# Fitting a nanobody to an RsaL-like helix-turn-helix protein

How do you cover a greasy patch of protein while satisfying the charges around it? This site, on an RsaL-like HTH domain-containing protein from Zoogloeaceae, posed that problem: its helices and loops placed leucines and alanines alongside lysine, arginine, glutamate and exposed backbone.

The target sequence: MKLKTYTGAQIREHRKRLGLNQTEFWGALQITQSGGCRYESGRDIPEPVQLLLNLALGAPKASSSILESLRDLLGHGRRAPPPPRSSY

The starting nanobody: QVQLQESGGGLVQPGGSLRLSCAASGFTISSSIMSWVRQAPGEGREWVSRIIGIGGNTYYADSVKGRFTIARDNVKNTLYLLMDSLKSDDTAVYYCARTVAYIDDPEPTTYWGQGTQVTVSS

Numbering is sequential along each chain, with no antibody scheme. Initially, the binder's CDR2 loop lay along target residues L20 to A28, CDR1 met target L18, and CDR3 reached target K4, Y6, H14, L18 and L57 to P60.

A script made each variant from the current lead, the best design so far. All structures and outcomes were computed predictions, not measurements.

## 1. I52->Y/Y102->N

In CDR2, I52 rested against target L20, E24 and A28, while Y102 in CDR3 covered target G58, A59 and P60. Changing both was predicted to be highly detrimental to binding relative to the starting design. No reliable pose emerged, so crowding at 52 and lost aromatic surface at 102 remained guesses.

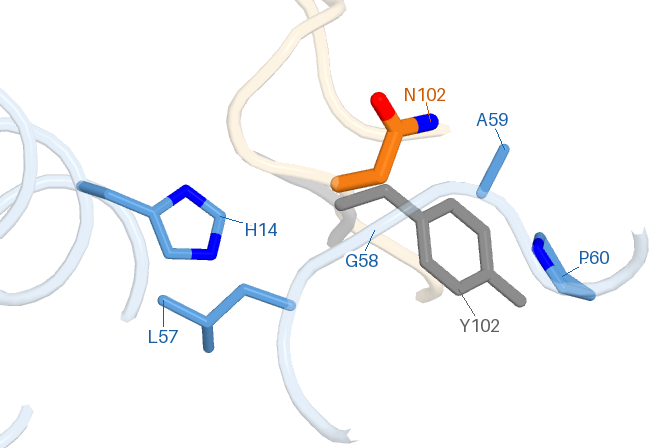
Y102->N near target G58, A59 and P60, with the old side chain gray, the new one orange and target residues blue. Dashes in these pictures mark polar contacts in a single prediction; the description keeps to bonds found in a majority of the models.

## 2. G55->A/T99->I

G55 in CDR2 had no steady partner, and T99 in CDR3 grazed target L18. Predicted target engagement improved, and this became the current lead. A55 brushed target Q30, while I99 still only grazed L18. Isoleucine may suit a leucine neighbour better than polar threonine does, but the contacts did not explain the gain.

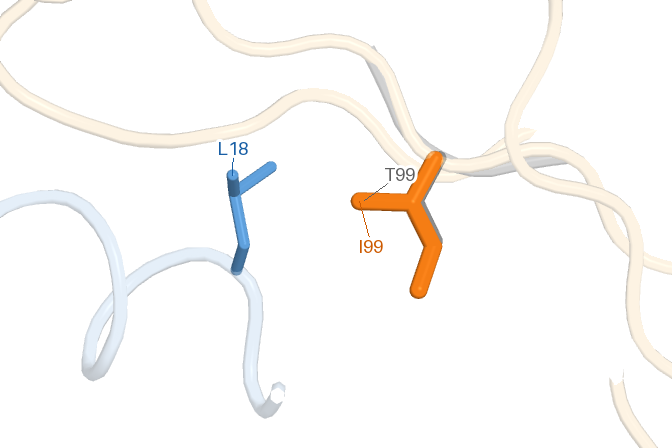
T99->I beside target L18.

## 3. G53->N/D104->W

G53 in CDR2 lightly touched target A28, and D104 in CDR3 formed a salt bridge with target K4. When both changes entered the current lead, predicted binding was greatly weakened. The complex could not be placed with confidence. Tryptophan cannot replace a charge pair, though losing glycine may also have mattered.

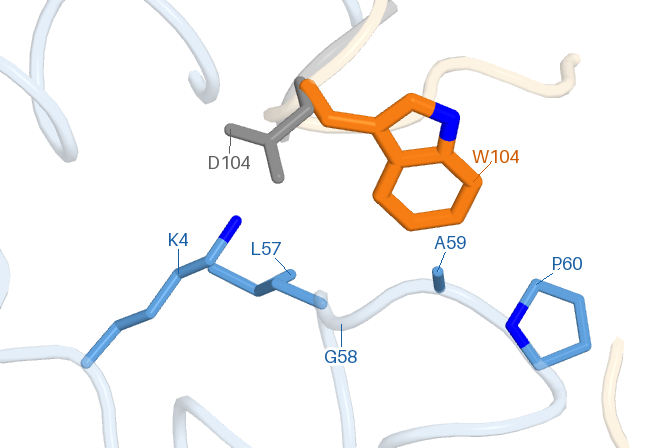
D104->W near target K4 and L57 to P60.

## 4. R50->Q/I103->T

R50 in CDR2 lay against target L20 and paired with E24. I103 in CDR3 nestled among target Y6, H14 and L57, its backbone hydrogen-bonding to R17 and L57. The variant was expected to bind far worse than the current lead. It gave no trustworthy pose, plausibly because a salt bridge and a hydrophobic anchor went together.

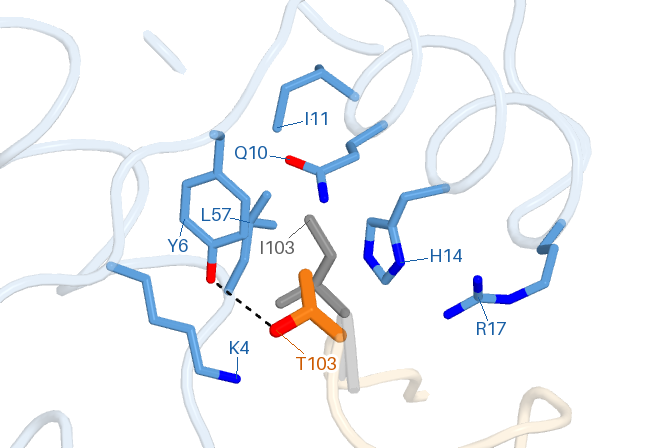
I103->T among target Y6, H14, R17 and L57.

## 5. I33->Y/I103->L

I33 in CDR1 contacted target L18 and L20, while I103 occupied the pocket formed by target Y6, H14 and L57. Modelled engagement was comparable to the current lead, which stayed. Y33 added a hydrogen bond to the target's L18 backbone, and L103 also reached target I11 and L53. Leucine seemed a tolerable aliphatic substitute, but extra contacts brought no clear advantage.

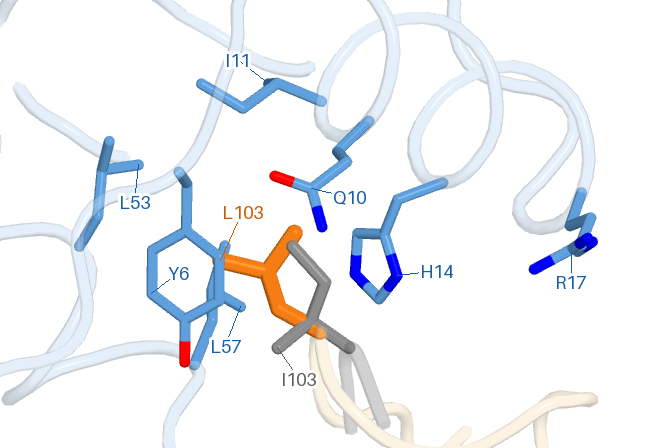
I103->L among target Y6, I11, H14, L53 and L57.

## 6. D104->E

D104 held the salt bridge to target K4. With glutamate in its place, predicted binding was essentially unchanged, and the change was not kept. E104 preserved the bridge and rested against the lysine, suggesting that either acid could serve in this background.

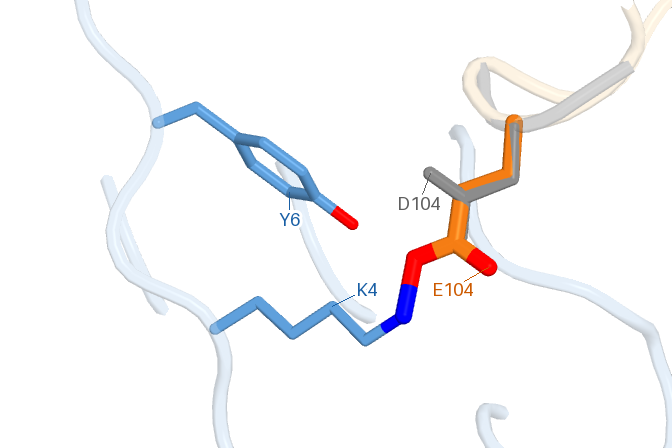
D104->E beside target K4 and Y6.

## 7. A101->G/E107->P

Within CDR3, A101 touched target L18 and made a backbone hydrogen bond to H14, while E107 had no lasting contact. The pair was predicted to be strongly beneficial for binding and was carried forward.

G101 only skimmed those target residues, and P107 found no partner. However, I103 now reached target I11, and D104 pressed against target K4 and hydrogen-bonded to Y6. Glycine allows unusual backbone angles and proline restricts them, so together they may have seated the loop better.

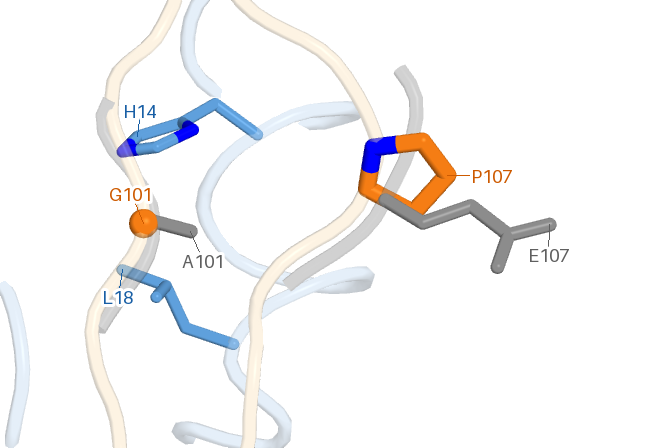
A101->G/E107->P with target H14 and L18.

## 8. I103->F/D105->E

I103 sat among target Y6, I11, H14 and L57, and nearby D105 grazed target A59. Predicted engagement fell far below the current lead. F103 kept its backbone hydrogen bond but traded packing with target I11 and L57 for Q10, and D104 lost hold of target Y6. The ring probably fitted the pocket poorly.

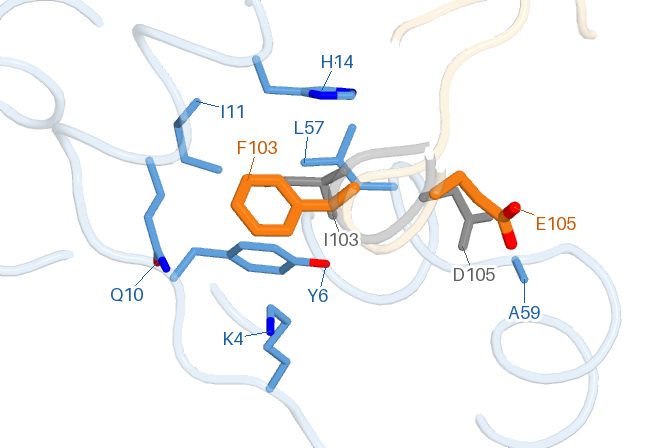
I103->F/D105->E with target Y6, Q10, I11, H14, L57 and A59.

## 9. G101->Y/I103->L

G101 skimmed target H14 and L18, beside the pocket holding I103. When both were replaced, modelled binding weakened sharply. No dependable pose remained. Since leucine had been tolerated in variant 5, suspicion fell on the bulky tyrosine, although the background differed.

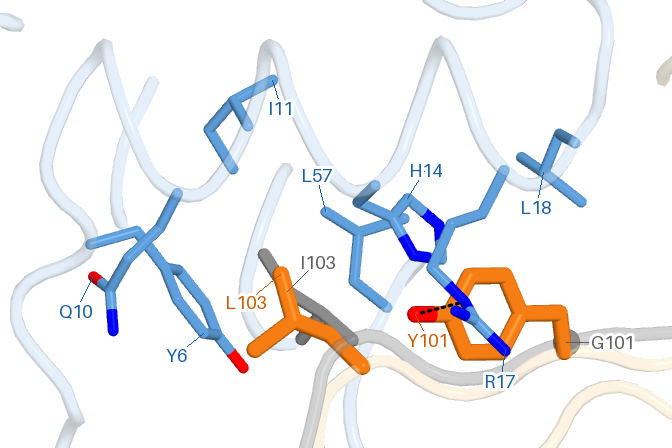
G101->Y/I103->L near target Y6, H14, L18 and L57.

## 10. I99->W/Y102->R

I99 by now leaned on target L18, and Y102 covered target G58 to P60. These changes were likely to be very damaging to binding relative to the current lead. The binder's placement became uncertain. Tryptophan may have been too large, or charged arginine a poor cover for a nonpolar surface.

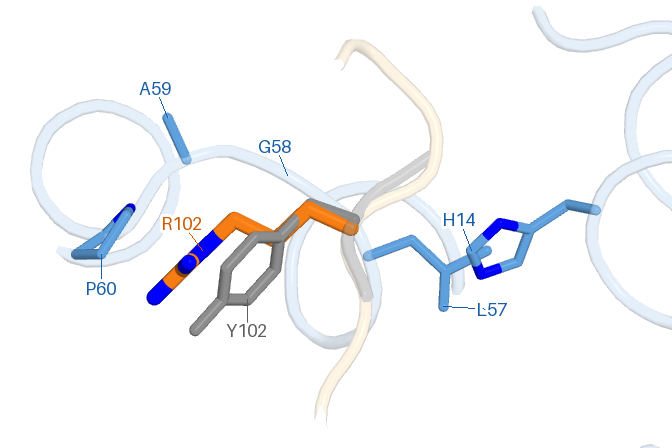
Y102->R near target G58, A59 and P60.

## 11. D105->E

D105 made only glancing contact with target A59. Computed engagement improved with this single change, giving a new current lead. E105 touched the alanine just as lightly, so the contacts offered no explanation. The result did point to phenylalanine as the problem in variant 8.

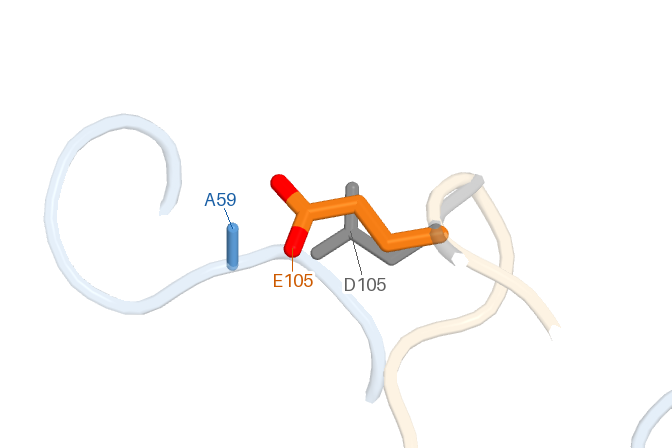
D105->E beside target A59.

## 12. D104->E

D104 now lay against target K4 and Y6, with a salt bridge to one and a hydrogen bond to the other. When glutamate was introduced this time, predicted binding weakened. E104 kept all those interactions. Perhaps the loop, altered since variant 6, had less room for an extra methylene.

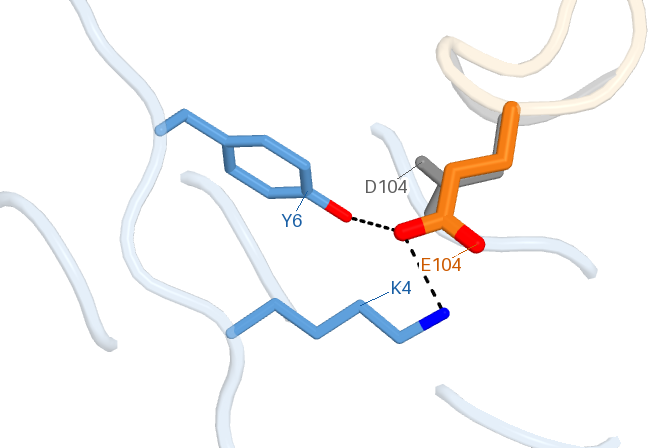
D104->E with target K4 and Y6.

## 13. N57->G/Y102->S

N57 in CDR2 hydrogen-bonded to the target's G27 backbone, and Y102 spanned target G58 to P60. Shrinking both was predicted to be detrimental to binding. G57 had no steady contact, and S102 retained only target G58. A new hydrogen bond from D104 to the target's A59 backbone apparently could not compensate.

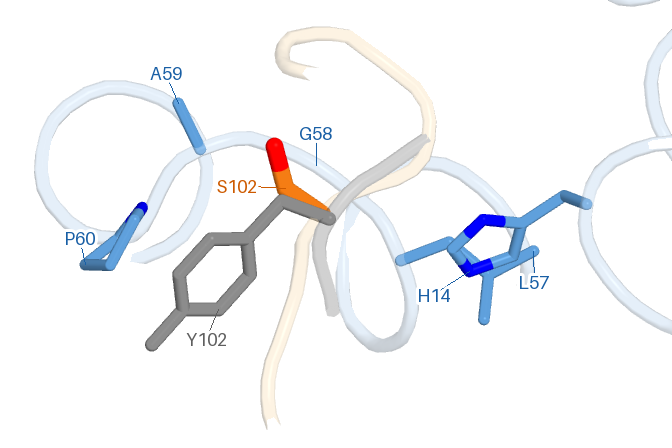
Y102->S near target G58, A59 and P60.

## 14. E105->D/P106->N

In CDR3, E105 brushed target A59 and P106 rested on target R17. Predicted engagement was much reduced relative to the current lead. D105 grazed that arginine, N106 lost steady contact, and D104 stopped packing against target Y6. Besides undoing variant 11, the pair removed a proline that may have braced the loop.

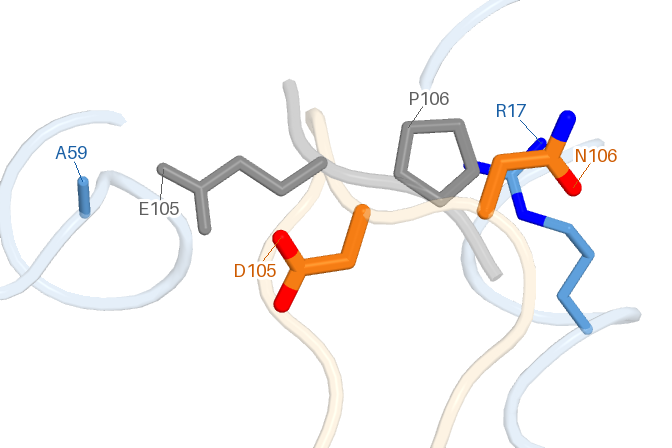
E105->D/P106->N with target R17 and A59.

## 15. G53->S/Y102->N

G53 just reached target A28, while Y102 lay across target G58 to P60. With both changes in the current lead, modelled binding weakened. S53 touched the target as lightly as glycine had, N102 missed target P60, and I52 shifted from target A28 to E24. Despite new hydrogen bonds elsewhere, losing the ring's coverage again seemed costly.

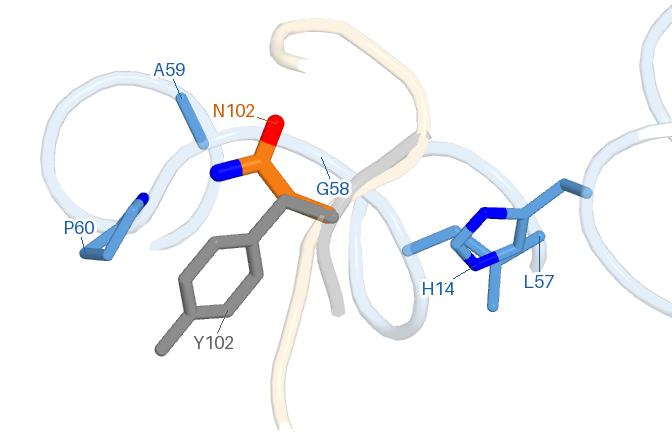
Y102->N beside target G58, A59 and P60.

## 16. N57->F/Y59->L

In CDR2, N57 bonded to the target's G27 backbone and Y59 leaned on target E24. This pair was expected to harm binding severely. F57 lay against target G27 and A28 without the hydrogen bond, while L59 still met target E24. Purely hydrophobic side chains may be poor partners for exposed backbone and an acid.

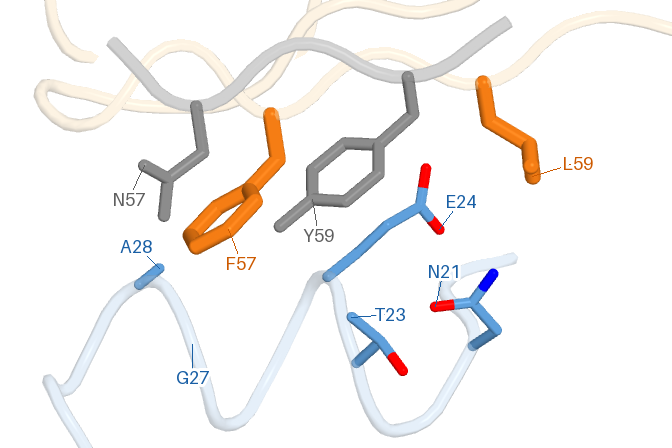
N57->F/Y59->L near target T23, E24, G27 and A28.

## 17. I103->F/E105->L

I103 filled its pocket, and E105 skimmed target A59. Computed engagement dropped far below the current lead. L105 settled against that alanine, but F103 again gave up packing with target I11 and L57, and D104 again lost target Y6. The repeat of variant 8 suggested a mismatch in shape at 103.

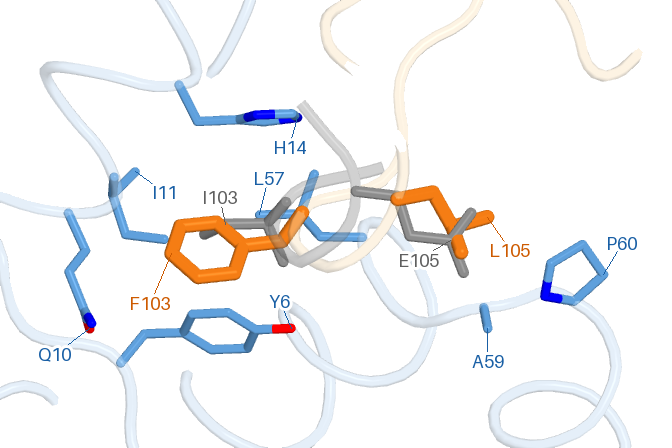
I103->F/E105->L with target Y6, Q10, I11, H14, L57 and A59.

## 18. I103->H

I103 contacted target Y6, I11, H14 and L57. When histidine alone was introduced, predicted binding was greatly weakened. The backbone hydrogen bond survived, but packing with target I11 and L57 vanished, as did the hold of D104 on target Y6. A flat, more polar ring apparently could not stand in for a branched aliphatic chain.

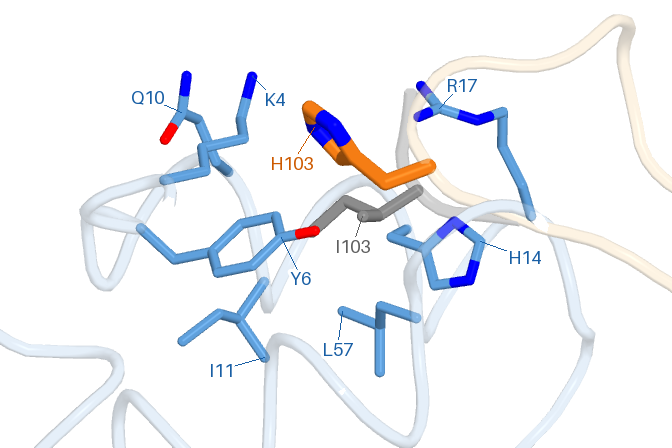
I103->H among target Y6, I11, H14 and L57.

## 19. Y59->V/P106->N

Y59 rested on target E24, and P106 on target R17. The changes were predicted to be highly detrimental relative to the current lead. V59 kept its partner, N106 did not, and I52 moved from target L20 toward E24. Both positions had featured in earlier large losses, so either could have been responsible.

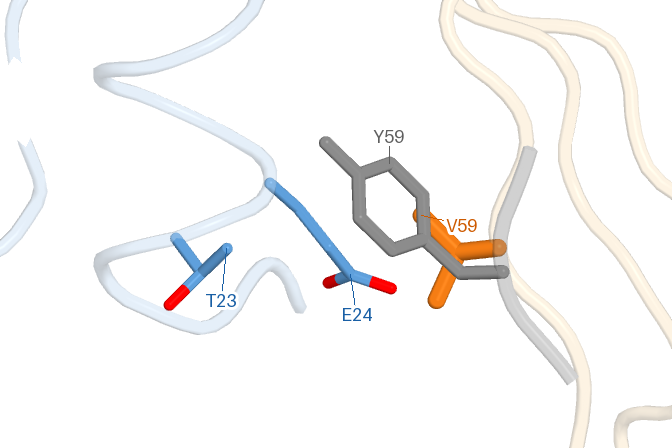
Y59->V beside target T23 and E24.

## What this target wants from a binder

The best design was variant 11, which carried G55->A/T99->I/A101->G/D105->E/E107->P. Its interface was confidently modelled, and it was predicted to bind far better than the start.

Its sequence: QVQLQESGGGLVQPGGSLRLSCAASGFTISSSIMSWVRQAPGEGREWVSRIIGIAGNTYYADSVKGRFTIARDNVKNTLYLLMDSLKSDDTAVYYCARIVGYIDEPPPTTYWGQGTQVTVSS

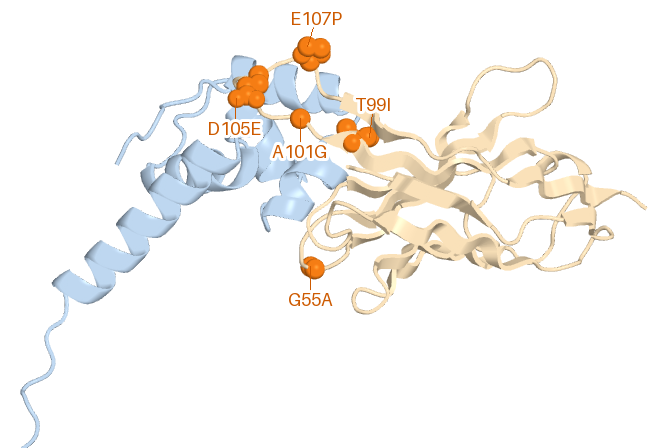
The final complex, with the target pale blue, the binder pale orange and side chains that differ from the start as orange spheres.

The predictions favored an interface centred on three consecutive CDR3 residues. Tyrosine at 102 covered target G58 to P60. A branched aliphatic side chain at 103, isoleucine or possibly leucine, fitted among target Y6, I11, H14 and L57. Aspartate at 104 engaged target K4 and Y6, and was preferred to glutamate in the final loop.

Around that core, they favored G101 with P107, and glutamate at 105, although these residues made little or no contact. Nonpolar I33, I52 and I99 covered target L18 and L20, while P106 and P108 lay against target R17. CDR2 met the polar edge with R50 and Y59 at target E24 and N57 at the target's G27 backbone, though none of the three was changed alone.

The clearest thing to avoid was a ring at 103. With less certainty, because the changes came in pairs, the predictions also disfavored large aromatics at 99, 101 or 104, replacing Y102 or P106, and stripping the polar groups from CDR2.